The target is a glutathione S-transferase family protein from an unclassified Pseudomonas. Its site is a largely helical, hydrophobic surface bordered by loops, and the starting design, a 65-residue minibinder, lays two helices against it. Nothing here has been assayed: the structures and all effects on binding are a model's predictions.

Target sequence: MLQILGKASSINVRKVLWTCAELGLSFEREDWGSGFKSTHSLDFLALNPNAMVPVIKDDDFVLWESNSIIRYLANRYGGQFLYPAAPIERARIDQWIDWQASEMNRAWSYAFSGLVRHSRTHQDRDAITESCRDWARHIGILNQALESTGGYVAGDQF

Starting design, the first lead: SISKEDLKILRELKEDFKKLKEKFKKKPSNPMDLNLINISLWGAIELSDYMLEEILDKVEDDEDD

Here is the predicted structure of the unmutated complex.
């Protein structure tokens, strides 16, 4: 039995839900996170010490990190069309997934910390500007990639 | 506080996100092109747009003329 822990409004949970839909997987989903059961409860922290959704339970196997989860599901459940085993094809997919998780998420971090969270250590004006410019540059890279691939947006269905 | 230059960059970025999200409403032109890149990039677009909206909400309450 595949269980998914996380509220359906979470973008990272929706990545898992979209992957399940493409694989034709049955699952049970429990609402966790803001507005629902707390991810800081001892029961949840025993599953994910980072207190973050999504978490999956595939029988006795527990996994967190949405990009790790979607790779696992594709490998486990006949998803070669989503995640081919051939090294070159897989490396091309992994470079974008790794780029998204590292460089893309990092680009906005300083600006967000300084402008939204008012973090004292994120108030260097030049660093804020660099973060905004770096963020815009990364979105340009993403836009060019999407022009070559096309895609389905699941947001309207959730 | 935010400078006028930074605010301009962020507003232009918001327009770029509108165009990006429009591109992601289309199904793949070839079904064989659907893969984990599409799912991961969709997540990046939605998360970035959410973060940008949070920033713009905060800084547009501040006058930085």
């Amino acid at each position: 039995m595949l269980q998914i822990l996380g509220k359906a409004s979470s973008i990272n949970v929706r990545k898992v839900l979209w992957t399940c839909a493409e694989l034709g997987l049955s699952f049970e989903r429990e609402d966790w996170g803001s507005g629902f059961k707390s991810t800081h409860s001892l029961d949840f922290l025993a599953l994910n010490p980072n207190a973050m959704v999504p978490v999956i339970k595939d029988d006795d196997f527990v996994l967190w990190e949405s990009n790790s989860i979607i790779r696992y599901l594709a490998n486990r459940y006949g998803g070669q069309f989503l995640y081919p085993a051939a090294p070159i094809e897989r490396a091309r997919i992994d470079q974008w997934i790794d780029w998204q998780a590292s460089e893309m998420n990092r680009a906005w971090s300083y600006a967000f910390s300084g402008l939204v969270r008012h973090s004292r250590t994120h108030q260097d004006r030049d660093a804020i500007t660099e973060s905004c410019r770096d963020w815009a540059r990364h979105i340009g890279i993403l836009n060019q990639a999407l022009e070559s691939t096309g895609g389905y947006v699941a947001g309207d269905q959730f | 506080s935010i400078s006028k230059e930074d605010l301009k960059i962020l507003r232009e970025l918001k327009e770029d996100f509108k165009k990006l999200k429009e591109k992601f409403k289309k199904k793949p032109s070839n079904p064989m092109d659907l893969n984990l890149i599409n799912i991961s990039l969709w997540g990046a677009i939605e998360l970035s747009d959410y973060m940008l909206e949070e920033i713009l909400d905060k800084v547009e309450d501040d006058e930085d003329d």

Is K58I predicted to strengthen the binder's hold on the target? No, it stays roughly where it was, and the starting design remains the current lead. Binder Lys58, late in the second helix, rests against target Val116, and isoleucine does the same. Elsewhere, binder Leu41 picks up target Trp99. Lysine's carbon chain may already supply what this contact needs.

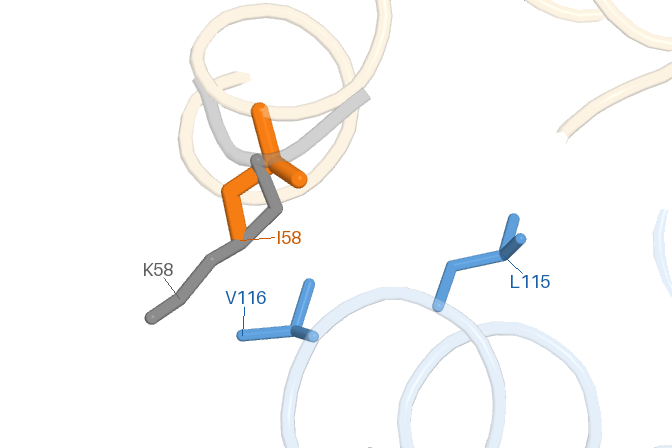
K58I near target Leu115 and Val116, with the old side chain in gray, the new one in orange and target residues in blue. Only one of the repeated predictions is pictured each time, with dashes for its possible hydrogen bonds; only those that persist from model to model count as bonds in the text.

Would you agree that the L20Y + K58W variant is a better predicted binder than the current lead? You should disagree; it is expected to bind worse and is dropped. Binder Leu20, in the first helix, lay against target Asn143, and Lys58 against target Val116. The variant has no reliable modelled placement, so there are no new contacts to compare. Bulky rings could crowd either spot, but neither edit can be blamed alone.

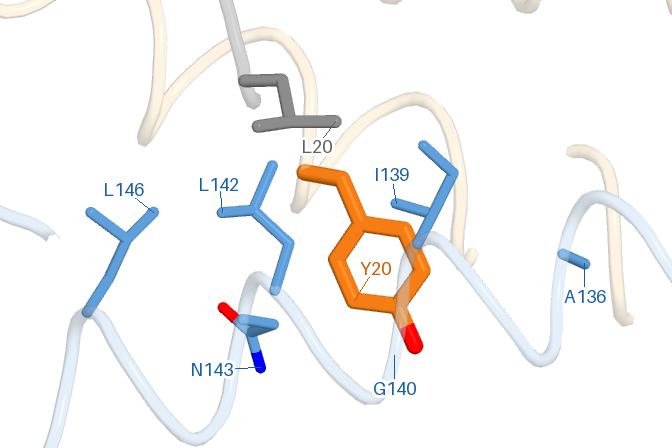
L20Y among target Ile139, Leu142, Asn143 and Leu146.

Will I39A let the binder engage the target more strongly in the model? No, less strongly, so Ile39 stays. From the binder's second helix it reaches target Lys15, Trp18 and Thr19, whereas alanine reaches only Trp18. Binder Leu34 also loses target Glu22 and Leu82, and binder Trp42 loses target Lys15, although binder Lys23 gains some contact. A methyl group is probably too small to fill this space and steady its neighbours.

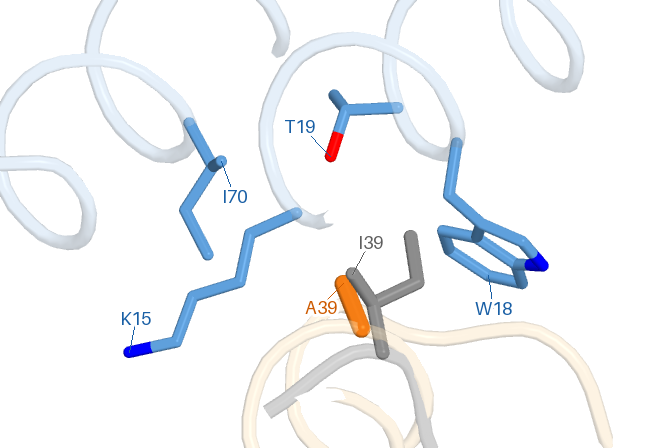
I39A beside target Lys15, Trp18 and Thr19.

How would you describe the predicted impact of L10V on binding? Negative, most likely, and the edit is discarded. Leu10, in the binder's first helix, nestles against target Cys132 and Trp135. With valine, the model cannot place the binder with confidence. Valine is shorter and less suited to helices, either of which might matter, but no contacts are available to settle it.

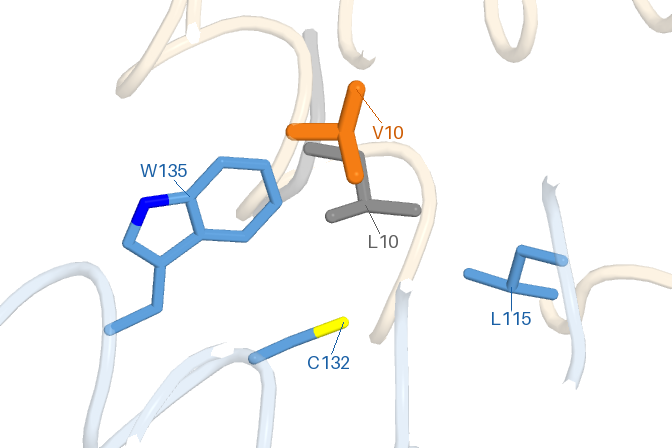
L10V near target Leu115, Cys132 and Trp135.

Does D16V tighten the modelled complex? No, predicted binding is about the same, and the lead stands. Asp16, in the binder's first helix, only grazes target Ile139, while valine makes proper contact with it. The pairing suits two hydrophobic side chains, yet this extra contact appears to add little.

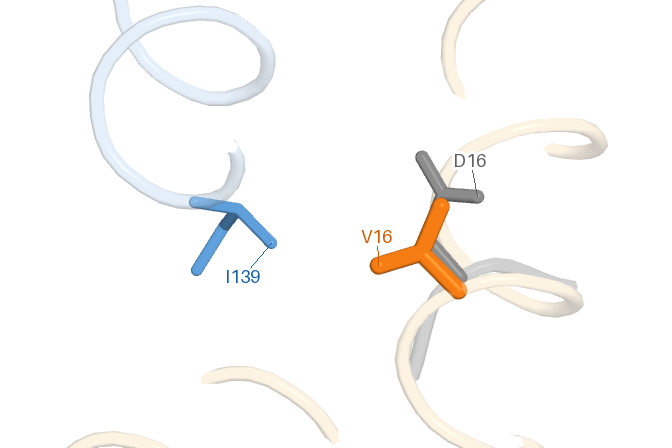
D16V next to target Ile139.

Someone claims that L20F + E54F improves predicted binding; do you agree? The model disagrees: the variant fares worse and is set aside. Binder Phe20 touches target Asn143 as leucine did, while position 54, in the second helix, trades target Phe112 for Val116. Binder Leu47 gains target Trp108, but binder Ile55 loses target Phe112 and Trp135, and binder Lys23 loses its hydrogen bond to target Asn143. The rings may displace useful neighbours, though their separate effects are unknown.

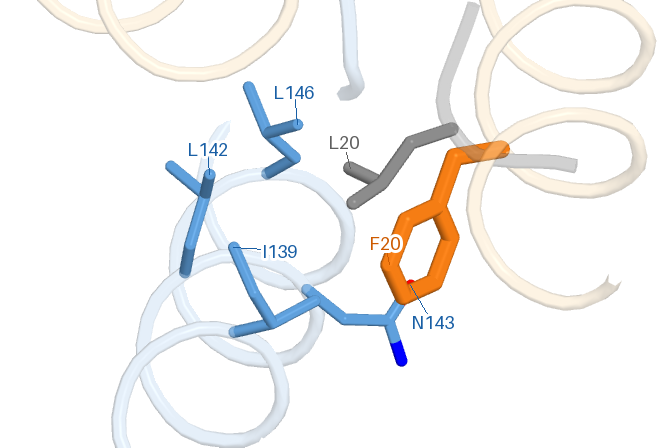
L20F among target Ile139, Leu142, Asn143 and Leu146.

Will L20A give stronger predicted engagement? No, about as strong, so Leu20 is kept. Alanine gives up leucine's close contact with target Asn143 and only brushes that residue, Leu142 and Leu146. Meanwhile binder Lys23, Leu34 and Glu54 gain target Leu146, Tyr152 and Val116, respectively, perhaps compensating. Position 20 evidently tolerates a small side chain.

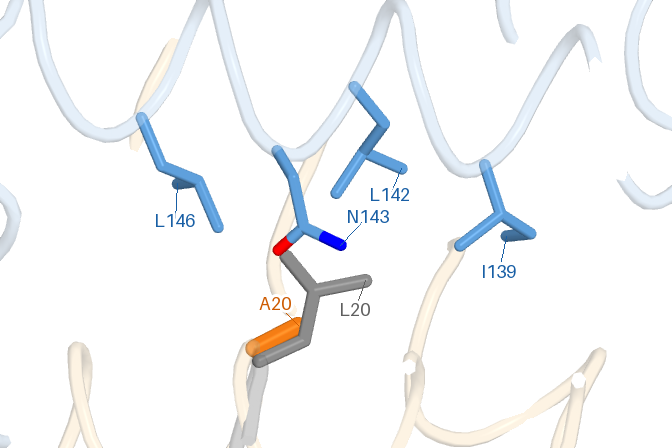
L20A facing target Ile139, Leu142, Asn143 and Leu146.

What impact should E5P have on computed binding? A negligible one, most likely, and it is not adopted. Glu5, near the start of the binder's first helix, forms a salt bridge with target Arg133. Proline makes no lasting contact, and binder Ser1 loses its backbone hydrogen bond to target Arg125. These polar links seem dispensable, perhaps because water competes for them.

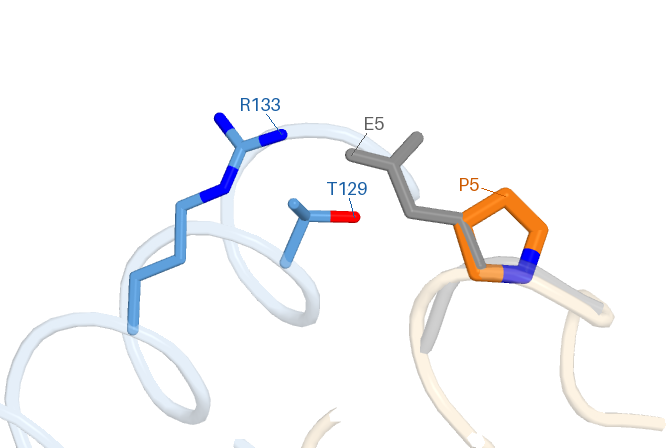
E5P near target Thr129 and Arg133.

Is I37A expected to strengthen the binder's grip? Yes, by a large margin, and this variant becomes the current lead. Ile37, early in the binder's second helix, presses on target Ile93 and Trp96; alanine here retains only Ile93. New hydrogen bonds join binder Asn35 to the backbone of target Val153 and binder Ser40 to target Asn67. Binder Leu20 gains target Ile139, while binder Ile39 loses target Thr19. A plausible reading is that isoleucine is too bulky here, and trimming it lets the surrounding residues seat better.

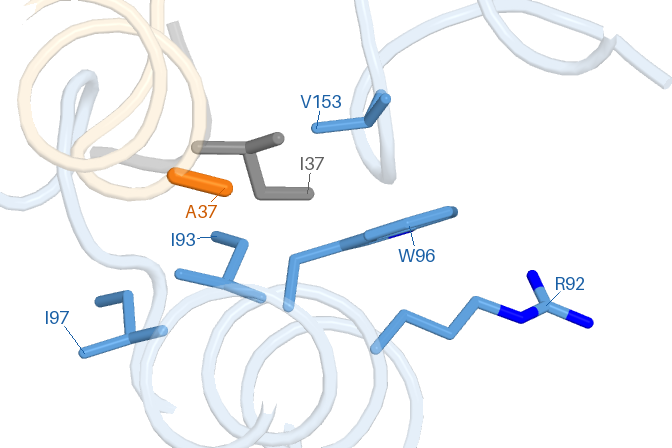
I37A beside target Ile93, Trp96, Ile97 and Val153.

Agree or disagree: is the F17I variant a better predicted binder than the current lead? Agree, it is, and it takes over, carrying I37A along. In the outgoing lead, Phe17 of the binder's first helix touches target Trp135 and Ile139; isoleucine touches only Ile139. Binder Asp6 gains target Cys132 and binder Ile39 regains target Thr19, while binder Met32 loses target Phe81. A smaller hydrophobic group may let the helix settle more comfortably, though the contacts do not prove it.

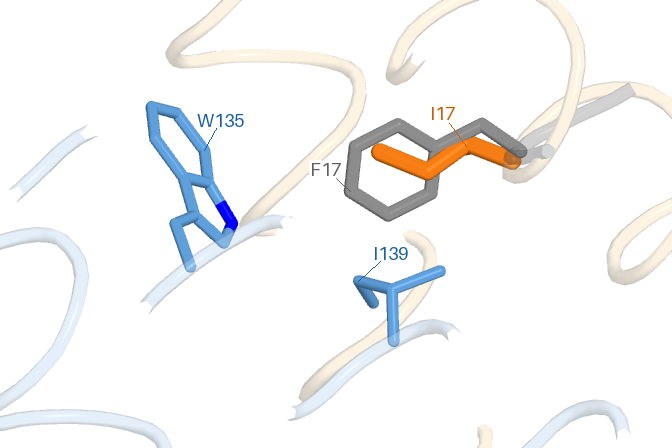
F17I beside target Trp135 and Ile139.

Will S3F make the binder engage more strongly in the model? No, about as strongly, and the lead is unchanged. Ser3, in the binder's opening loop, scarcely meets target Arg125, whereas phenylalanine lies against it, as aromatic rings often do with arginine. Binder Ile55 and Val59 gain target Ala111 and Leu115, but binder Asp6 and Asn38 lose target Cys132 and Tyr152. The shifts may simply cancel.

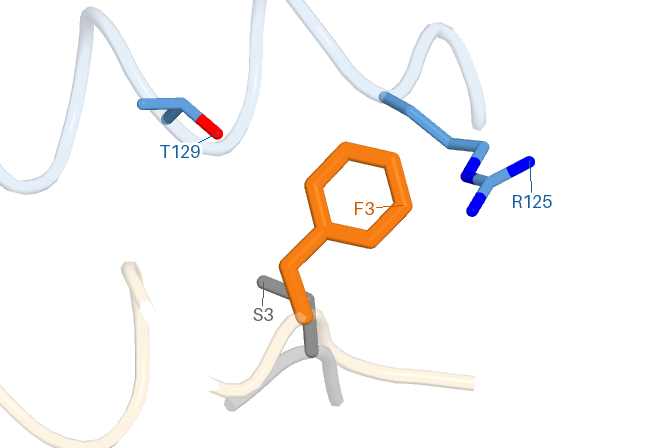
S3F near target Arg125 and Thr129.

How would you rate the effect of Y50F on predicted binding? Probably negligible, so Tyr50 remains. This residue of the binder's second helix only skims target Ile11, and phenylalanine has no consistent target contact. The hydroxyl seems to have little to do at the interface.

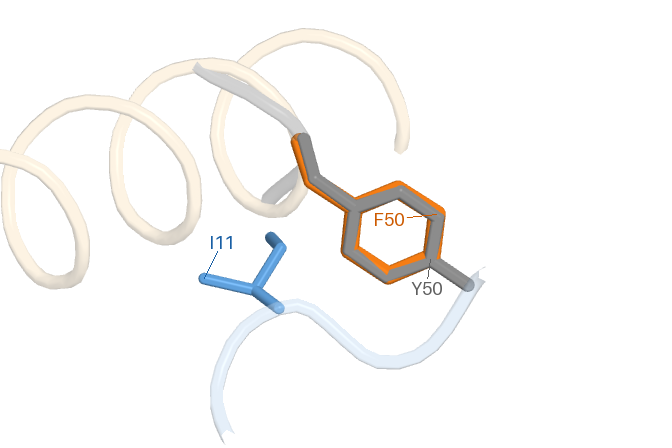
Y50F near target Ile11.

Does S1N strengthen the predicted hold on the target? No, it stays roughly level, and the edit is left behind. Serine and asparagine at the binder's first position both hydrogen-bond to target Arg125 through the backbone, which probably explains why the side chain matters little. Elsewhere, binder Lys23 slips off target Leu146.

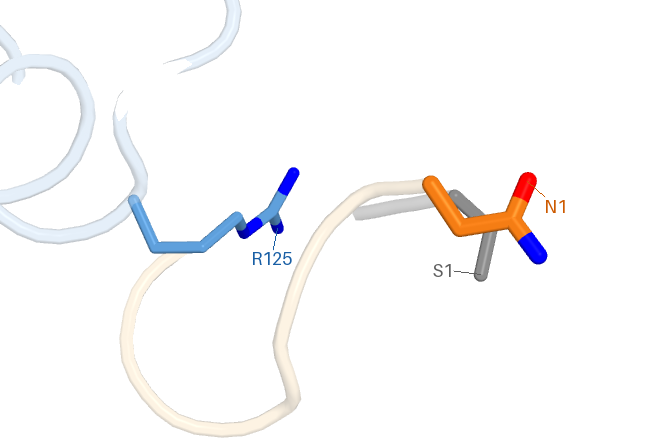
S1N next to target Arg125.

Would you accept the claim that S3N + A37S is a better predicted binder than the current lead? You should not; it is about equal, and neither edit is kept. Binder Asn3 only brushes target Arg125 and Thr129, adding little over serine, and binder Ser37 touches target Ile93 as alanine did. Binder Asp6 gains a salt bridge with target Arg125. Although the edits come together, the result fits the idea that smallness matters most at position 37.

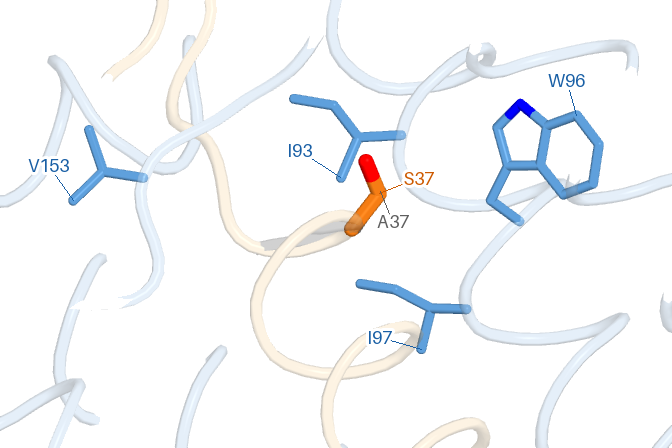
A37S beside target Ile93, Trp96, Ile97 and Val153.

Will N38I + K58A let the binder engage more strongly in the model? Yes, more strongly, and both edits join the lead. Binder position 38, in the second helix, meets target Tyr152 before and after, but now offers the ring a hydrophobic partner. Binder Ala58 only grazes target Leu115 and Val116, where lysine rested on Val116. Binder Lys23 exchanges its hydrogen bond to target Asn143 and salt bridge with Glu147 for hydrogen bonds to the target backbone at Leu146, Glu147 and Thr149. Binder Asp6 loses target Cys132. The gain may come from a better fit along the target's Tyr152 loop, but it belongs to the pair of edits.

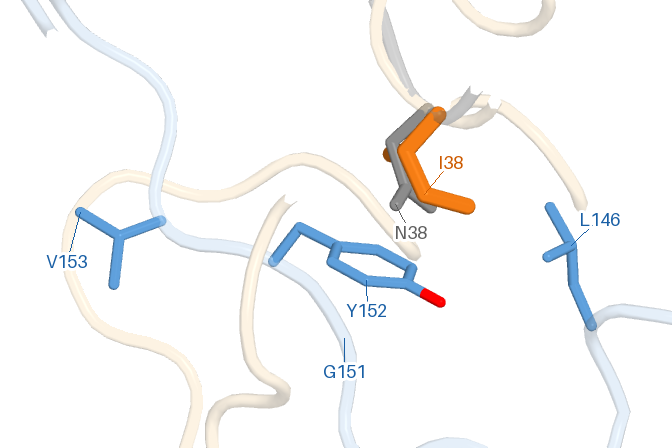
N38I near target Leu146, Gly151, Tyr152 and Val153.

What is the likely impact of M51K on computed binding? Negligible, so Met51 is retained. From the binder's second helix, both methionine and lysine lie against target Trp108, Phe112 and Trp135. Lysine's long carbon chain can plausibly stand in for methionine, and its charge may suit the rings, but it also comes close to the like charge of target Arg117.

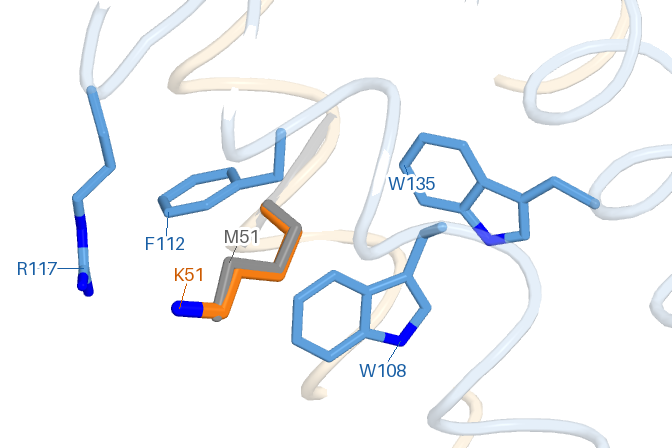
M51K among target Trp108, Phe112, Arg117 and Trp135.

The best design overall carries F17I + I37A + N38I + K58A. It is predicted to bind far better than the start, with a confidently modelled interface.

Final design: SISKEDLKILRELKEDIKKLKEKFKKKPSNPMDLNLAIISLWGAIELSDYMLEEILDAVEDDEDD

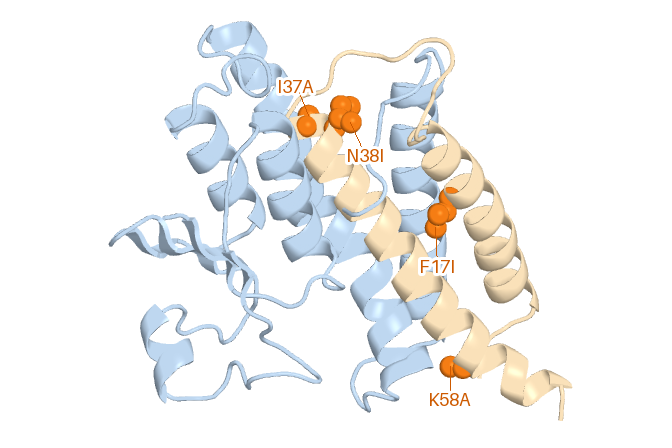
The whole final complex, with the target in pale blue, the binder in pale orange and side chains that differ from the start as orange spheres.

For this target, the predictions favor hydrophobic side chains sized to their spaces. On the binder's first helix, they favor Leu10 against target Cys132 and Trp135, and isoleucine over phenylalanine at 17, against target Ile139. On the second, they favor a small residue at 37 beside target Ile93 and Trp96, and a full-sized Ile39 against target Lys15, Trp18 and Thr19. Ile38 on target Tyr152 is favored together with Ala58. Binder Leu36, Leu41, Trp42 and Ile55 also carry much of the modelled interface, and Lys23 bonds to the target backbone, though none of these is varied.

The predictions argue against shortening binder Leu10 or Ile39 and against restoring isoleucine at 37. Aromatic rings at 20, 54 and 58 call for caution, although they appear only in paired edits. The substitutions tried at binder positions 1, 3, 5, 16, 50 and 51 leave predicted binding about the same, so an added contact alone is a poor reason to keep an edit.